The target is 7,8-dihydroneopterin aldolase from an Eisenbacteria bacterium, an enzyme of folate biosynthesis. The binder is a 93-residue helical minibinder. Every structure and every effect described here is computed by a structure prediction model; nobody has measured binding.

Target sequence: MDRMSLVNMVLFPRLGVTEWEKEGVNKVALDLDLYLDMEAAAREDRMSATVDYSEVYTRVQEVSKVRKYHLIESLTHDIVQTVFESFPQVVRVVARLRKKNLPFDANLDHVEVSLDRSR
Starting design: MSLIDQIMELFPNYSRDKIQELINVLRSWGFKDLDIYYMVYGLIKILKKAKEEGGYEGNEDADKRLKYLYKQFDLTDEQSQEAYNLGVKIVDS

This is the structural model for those sequences.
């Protein structure tokens, strides 16, 4: 199955689980794998036969801003859902969301949530 | 709308020139406008609250929030000190 990936997409969602997160800046990074058949687009060199990755970027940015999220799992879920709703060509999405700075002093680089969903 | 205009909408009572100075420094370190927007927003918000609470010295809450902010953007200790100094110039103006 052919794949288009948006790698290291930076988001600043409203996250509000702890007092620290509720009042602070919350930077996360997203890898987004979109599975679709790219044969027609590749052969015909035609935008309408593929997914416009700039539109994907915009929609994901919008989802991250539309409401406060308590869990990064919920943000990641809504990202996956908006992709399915907006881009009917996409048959499977893998979304990996990373949060580097944690509300506690932790000796690790980041926490990552990975959702893998098919239509 | 320009980055400075967007930030001035959040903080209309602070010096545009001093905020622009902070933006220029952050840009010189290689940050893109989206990062700069949130770095400036976060920095000013924390320092404004600290000033309202009686100042910066010994303000453990402000110190923790600033470290949390700097870590998100991987600032060096020198960059963090410079950003802090510029932020205080804005908030104290």
């Amino acid at each position: 199955m052919d794949r288009m990936s948006l790698v290291n997409m930076v988001l600043f969602p409203r996250l509000g689980v702890t007092e620290w997160e509720k009042e602070g800046v919350n930077k996360v990074a997203l890898d987004l794998d979109l599975y679709l058949d790219m044969e027609a687009a590749a052969r015909e060199d035609r935008m309408s036969a593929t997914v416009d990755y700039s539109e994907v970027y915009t929609r994901v940015q919008e989802v991250s801003k539309v409401r406060k999220y308590h869990l990064i799992e919920s943000l990641t879920h809504d990202i996956v859902q908006t992709v399915f709703e907006s881009f009917p060509q996409v048959v499977r999405v893998v979304a990996r969301l990373r949060k580097k700075n944690l509300p506690f002093d932790a000796n690790l680089d980041h926490v990552e949530v990975s959702l893998d969903r098919s239509r | 709308m320009s980055l400075i205009d967007q930030i001035m909408e959040l903080f209309p009572n602070y010096s545009r020139d001093k905020i622009q100075e902070l933006i220029n420094v952050l840009r010189s370190w290689g940050f893109k406008d989206l990062d700069i927007y949130y770095m400036v927003y976060g920095l000013i918000k924390i320092l404004k609250k600290a000033k309202e609470e009686g100042g910066y010295e010994g303000n453990e809450d402000a110190d923790k929030r600033l470290k949390y902010l700097y870590k998100q953007f991987d600032l060096t200790d020198e960059q963090s000190q410079e950003a802090y100094n510029l932020g205080v110039k804005i908030v104290d103006s």

The starting design lays its helices 3 and 4 against the target. In helix 3, L34, Y38 and Y41 cover a greasy patch made by the target's F12 and V25. Around them, D35 pairs with the target's K27, K49 pairs with its E23, and K45 hydrogen-bonds to the backbone of E23. In helix 4, K64, R65 and Y68 lie on the target's W20, with R65 also pairing with E23. Y68 hydrogen-bonds to the target's N26, K99 and N101, while K71 rests on N101. Q72 hydrogen-bonds to the backbone of V25 and K27, L69 touches V25, and F73 covers F12, V25 and K27. Just past the helix, D74 forms a salt bridge with the target's K100. This design is the first parent sequence.

The F73M mutant changes the end of helix 4, and it is predicted to bind much more weakly. In the parent sequence, the F73 ring lies against the target's F12, V25 and K27. The model finds no reliable placement for M73. A flexible thioether chain probably cannot replace a flat aromatic ring here. The parent sequence stands.

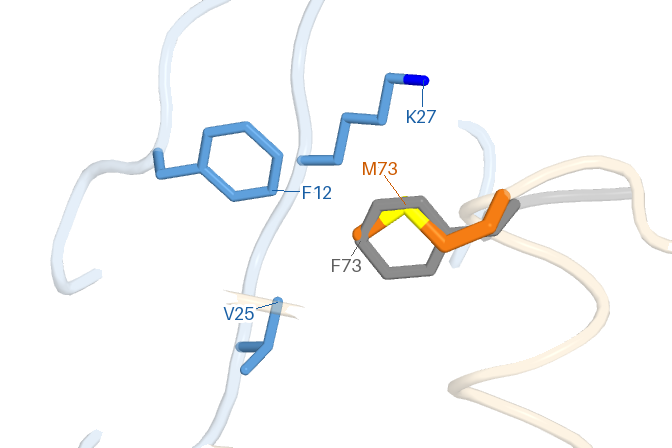
F73M, with the old side chain in gray, the new one in orange and the target's F12, V25 and K27 in blue. In every panel, a dashed line is a polar contact in that particular model; only those that persist from model to model count as bonds in the text.

Y38L + K49A changes two helix 3 positions at once, and the pair is computed to be strongly unfavorable. Y38 covers the target's F12 and V25 and hydrogen-bonds to its K65; K49 forms a salt bridge with its E23. Neither replacement is placed with confidence. Leucine lacks the tyrosine's ring and hydroxyl, and alanine lacks the lysine's charge, but the mutant cannot say which loss matters more. The parent sequence is kept.

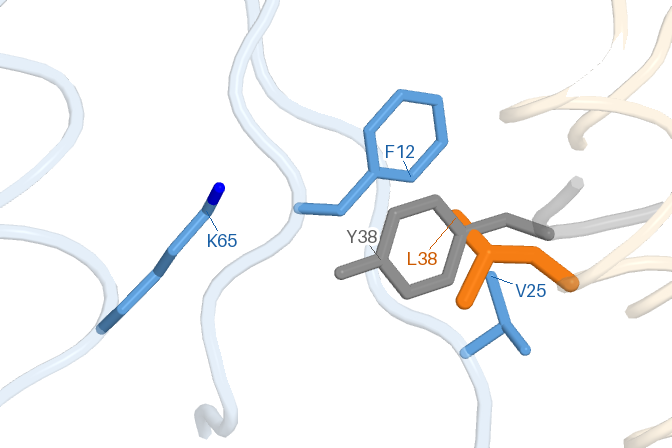
Y38L, from the mutant that also carries K49A, near the target's F12, V25 and K65.

Y38L alone is also predicted to destabilize the complex by a large margin. The tyrosine's contacts with the target's F12, V25 and K65 give way to a leucine whose position is uncertain. Since K49 is intact here, the change at 38 is enough for a large predicted loss, probably because leucine offers neither aromatic surface nor a polar group. What K49A adds remains unknown. The parent sequence does not change.

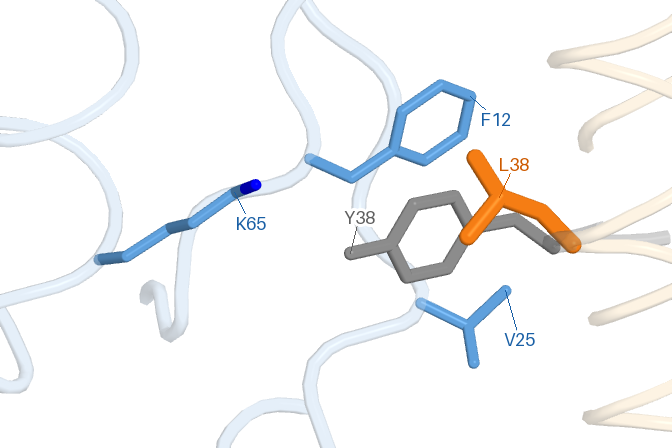
Y38L as a single edit, near the target's F12, V25 and K65.

Y68R, in the middle of helix 4, is predicted to bind more weakly. Y68 lies on the target's W20 and N101 and hydrogen-bonds to N26, K99 and N101. R68 keeps only its packing against N101. The likely cost is the aromatic ring, and a positive charge is also a doubtful choice close to the target's K99. The edit is not carried forward.

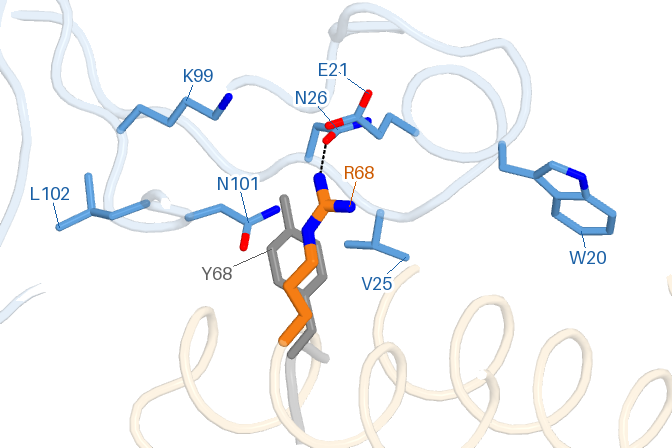
Y68R, among the target's W20, E21, V25, N26, K99, N101 and L102.

L34M, in helix 3, is computed to be neutral. Both the old leucine and the new methionine rest on the target's F12. The two side chains are similarly greasy, which plausibly explains why the exchange matters so little. The parent sequence keeps L34.

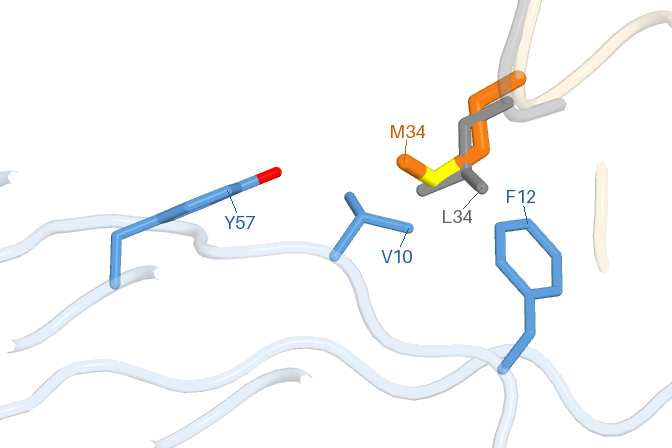
L34M, near the target's V10, F12 and Y57.

Y38W + Q72S joins an edit in helix 3 to one in helix 4, and the mutant is computed to be unfavorable. Y38 brings its contacts with the target's F12, V25 and K65; Q72 brings hydrogen bonds to the backbone of V25 and K27 and packing on K27 and N101. The model is unsure where either new side chain goes. Tryptophan is bulkier than tyrosine and serine is shorter than glutamine, so either could be at fault. The parent sequence remains.

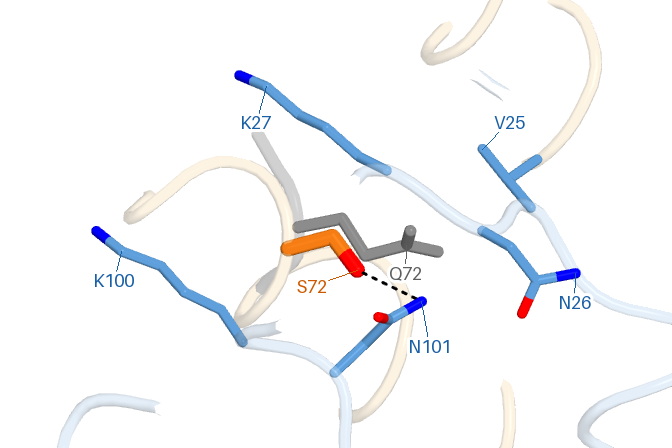
Q72S, from the mutant that also carries Y38W, near the target's V25, N26, K27, K100 and N101.

Y38T is predicted to destabilize the complex severely. Threonine keeps a hydroxyl but gives up the ring, and no dependable position emerges for it beside the target's F12, V25 and K65. A hydroxyl on a small side chain is apparently no substitute for the whole tyrosine. The parent sequence is retained.

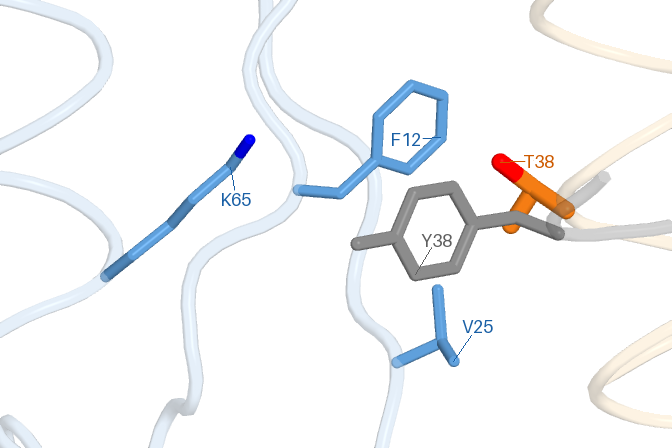
Y38T, near the target's F12, V25 and K65.

Q72V + F73M alters neighboring residues near the end of helix 4, and it is predicted to bind more weakly. Q72 supplies hydrogen bonds to the target's V25 and K27 backbone, and F73 supplies aromatic cover for F12, V25 and K27. Neither V72 nor M73 is confidently positioned. Valine cannot make the glutamine's side-chain hydrogen bonds, but F73M is already harmful alone, so the part played by Q72V stays open. Neither edit is kept.

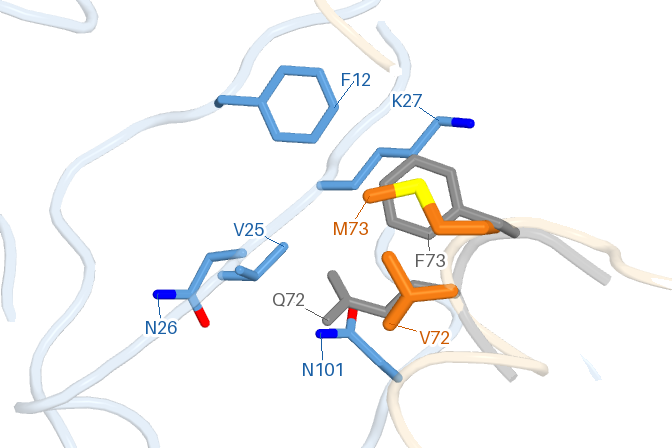
Q72V + F73M, near the target's F12, V25, N26, K27 and N101.

F73I is computed to be unfavorable. I73 still touches the target's F12, but the phenylalanine's contacts with V25 and K27 disappear. The neighboring Q72 also loses its hydrogen bond to the V25 backbone and its packing on K27. Isoleucine is greasy but not aromatic, and it probably covers too little of this surface. The parent sequence still has F73.

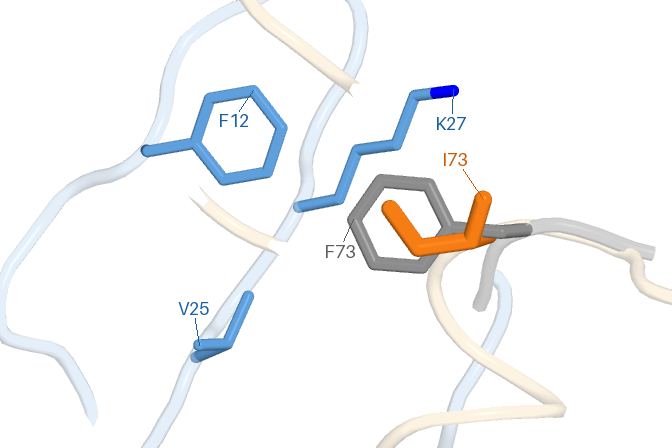
F73I, near the target's F12, V25 and K27.

Q72Y is predicted to weaken binding greatly. Glutamine reaches the backbone of the target's V25 and K27 and packs on K27 and N101; the tyrosine has no trustworthy placement. Its bulky ring is probably too large for a site that an amide fills. The parent sequence is unaltered.

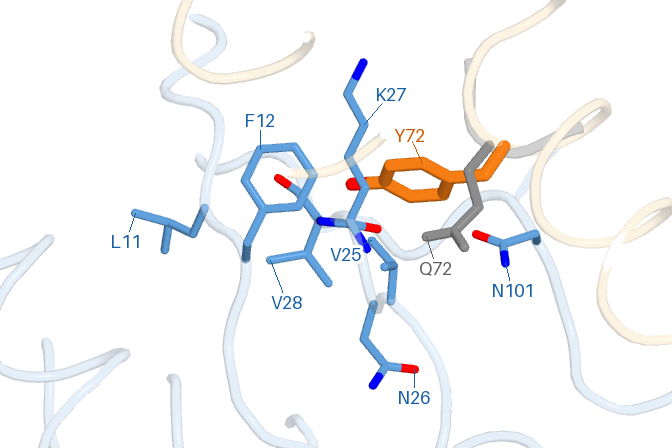
Q72Y, laid onto the earlier design's pose, near the target's L11, F12, V25, N26, K27, V28 and N101.

D35N + L69I, one edit in helix 3 and one in helix 4, leaves predicted binding about level. D35 makes a salt bridge with the target's K27, whereas N35 has only marginal contact with V10, F12 and K27. I69 meets V25 just as L69 does, while Y38 no longer packs on V25. Asparagine has no charge to offer K27, so that salt bridge may contribute little, or L69I may offset its loss; the pair cannot separate these readings. Neither edit is adopted.

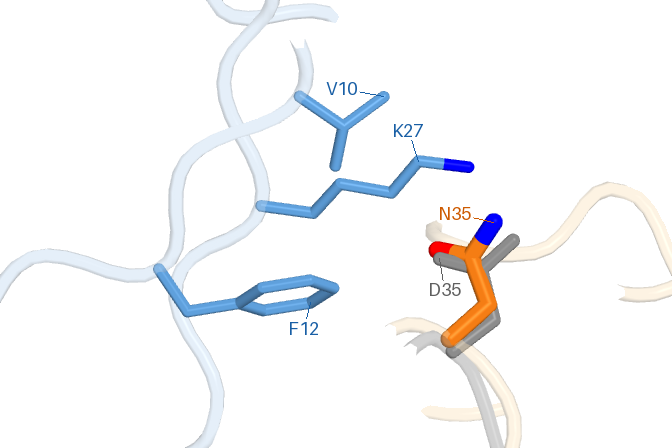
D35N, from the mutant that also carries L69I, near the target's V10, F12 and K27.

Q72N, in helix 4, is predicted to stabilize the complex, and it becomes part of the parent sequence. N72 keeps the hydrogen bonds to the backbone of the target's V25 and K27 and the packing on K27 and N101. It adds packing on V25 and a hydrogen bond to N101. Elsewhere, Y68 gains contact with the target's L102 and P103, while Y38 and Y41 lose theirs with V25. The shorter side chain plausibly fits more snugly while keeping the same amide group.

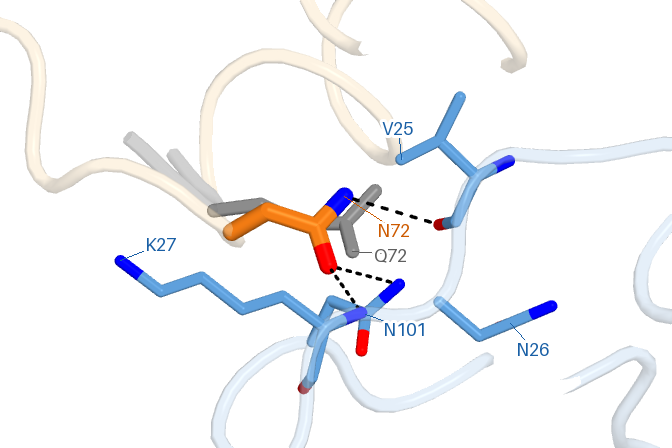
Q72N, near the target's V25, N26, K27 and N101.

L34E, tried on the parent sequence that now carries N72, is computed to be strongly unfavorable. L34 rests on the target's F12; E34 makes only fleeting contact with F12 and Y57. Y68 also loses L102 and P103, and N72 loses its packing on V25. A negative charge is a poor match for the greasy F12. The parent sequence keeps its leucine.

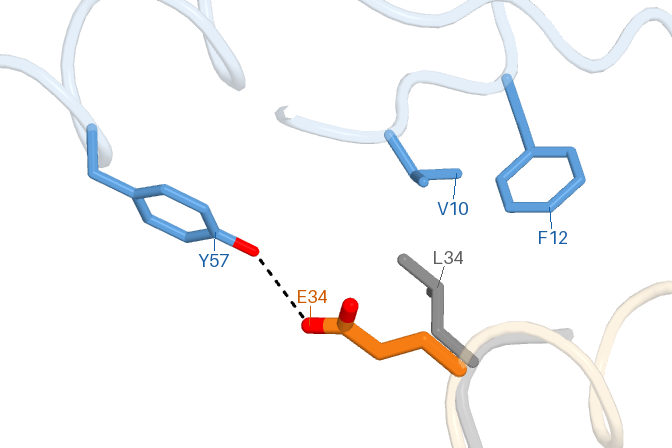
L34E, near the target's V10, F12 and Y57.

K71D, in helix 4, is predicted to bind more tightly, and it joins Q72N in the parent sequence. Both K71 and D71 lie against the target's N101, so the direct contact hardly changes. The listed gain is a hydrogen bond from the backbone of Y68 to N101. A negative charge may also suit a neighborhood that contains the target's K99 and K100, although no salt bridge from D71 is seen.

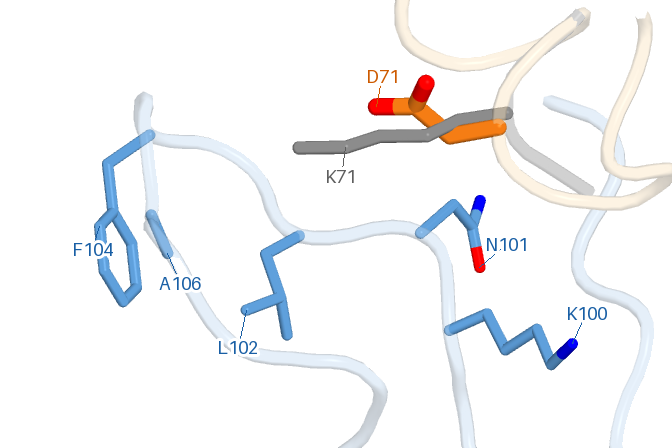
K71D, near the target's K100, N101, L102, F104 and A106.

Y68E is predicted to destabilize the complex by a wide margin. In the current parent sequence, Y68 packs on the target's W20, E21, N26, N101, L102 and P103, its side chain hydrogen-bonds to N26 and K99, and its backbone bonds to N101. E68 has no well-defined position. The loss of the aromatic ring is the likeliest reason, since glutamate cannot cover W20 in the same way. The edit is dropped.

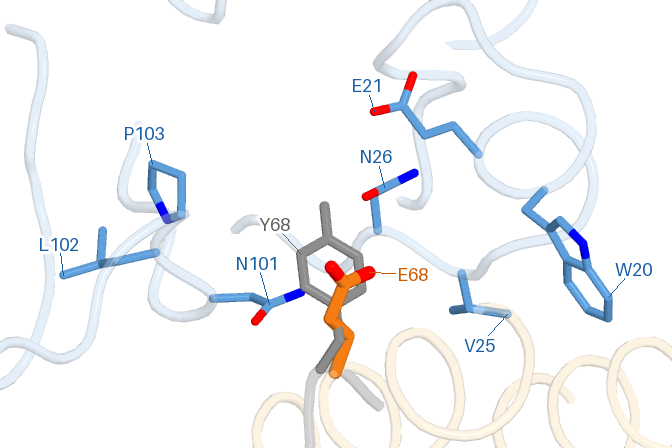
Y68E, near the target's W20, E21, V25, N26, N101, L102 and P103.

K64L + D74Q changes the start of the helix 4 contact surface and the loop beyond it, and the mutant is predicted to bind far more weakly. K64 packs on the target's W20, while D74 packs on K100 and forms a salt bridge with it. Neither L64 nor Q74 settles into a reliable pose. Glutamine carries no charge to pair with K100, which may explain part of the loss, but the share due to K64L is unresolved. The parent sequence persists.

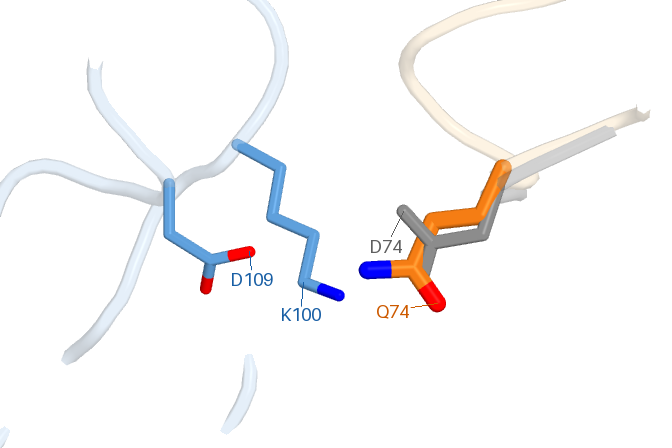
D74Q, from the mutant that also carries K64L, laid onto the earlier design's pose near the target's K100 and D109.

N72R is computed to be highly unfavorable. N72 joins the target's V25 and K27 backbone, hydrogen-bonds to N101 and packs on all three residues; the model cannot place R72 with confidence. Arginine is much larger than asparagine, and its positive charge is unwelcome beside K27. N72 stays in the parent sequence.

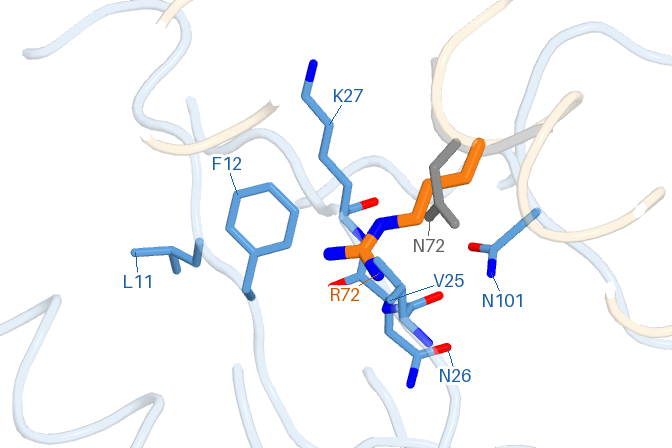
N72R, laid onto the earlier design's pose, near the target's L11, F12, V25, N26, K27 and N101.

D74E, in the loop after helix 4, is predicted to weaken the complex. Yet E74 keeps both the packing on the target's K100 and the salt bridge with it. The contacts therefore do not explain the result; the extra length of glutamate may be less well accommodated. The parent sequence retains D74.

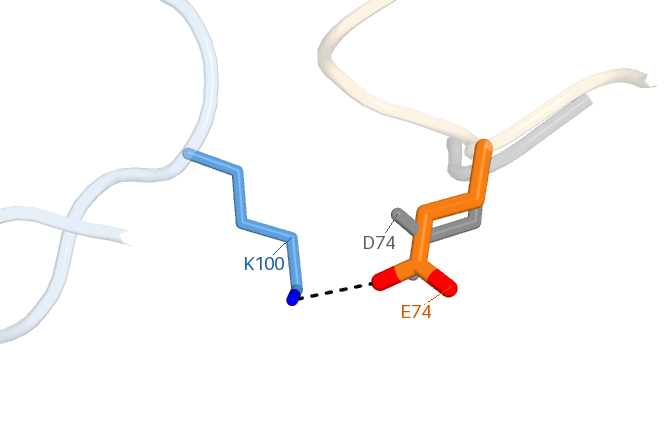
D74E, beside the target's K100.

F31M + V88K pairs an edit in the loop before helix 3 with one in helix 5, and it is computed to be favorable. Both edits enter the parent sequence. None of the old or new side chains has a steady contact with the target. The only listed change is that D35 now packs on the target's K27, to which it is already salt-bridged. The contacts do not show why the pair helps, or which edit matters.

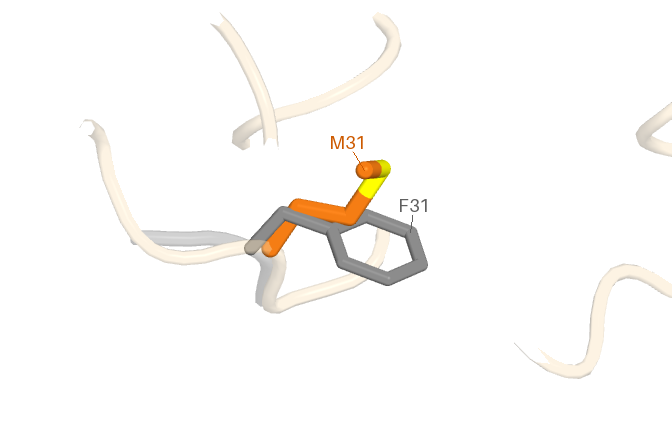
F31M, from the mutant that also carries V88K, with no target residue close enough to be drawn.

The overall best design is therefore the starting design with Q72N + K71D + F31M + V88K, and it is predicted to bind far more tightly than the start.

Final design: MSLIDQIMELFPNYSRDKIQELINVLRSWGMKDLDIYYMVYGLIKILKKAKEEGGYEGNEDADKRLKYLYDNFDLTDEQSQEAYNLGKKIVDS

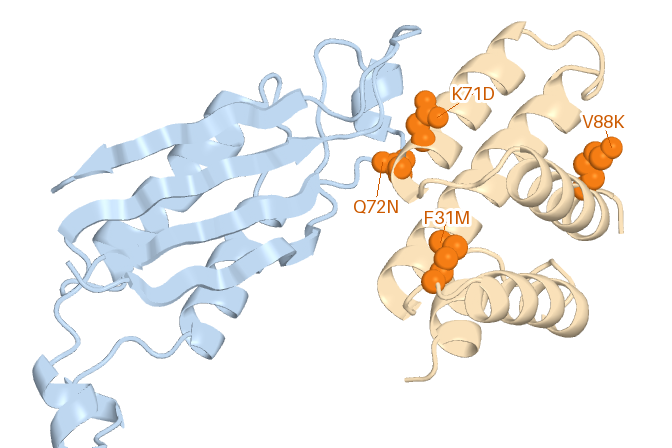
The whole final complex, with the target in pale blue, the binder in pale orange and the side chains that differ from the start as orange spheres.

What this target wants, so far as the predictions show, is a binder with aromatic and greasy side chains at the center and well-chosen polar groups around them. Facing the target's F12 and V25, position 38 favors tyrosine: leucine and threonine are both predicted to be costly, and tryptophan was tried only alongside Q72S. Position 73 favors phenylalanine over isoleucine or methionine. Position 34 accepts leucine or methionine against F12 but not glutamate. At position 68, tyrosine combines cover for W20 with hydrogen bonds to N26 and K99, and neither arginine nor glutamate replaces it.

Position 72 calls for a compact amide. Asparagine is favored over glutamine, while tyrosine and arginine are best avoided; serine and valine remain uncertain because each came with another edit. Position 71 favors aspartate over lysine. Position 74, facing K100, favors aspartate even over glutamate, so matching the charge is not sufficient. D35 also meets a lysine, K27, but replacing it with asparagine alongside L69I made no predicted difference, so that salt bridge looks less decisive. K64 on W20 is worth keeping, though its own weight is untested. Finally, the gain from F31M + V88K is a reminder that edits away from the interface can matter in the predictions, even when the contacts give no reason.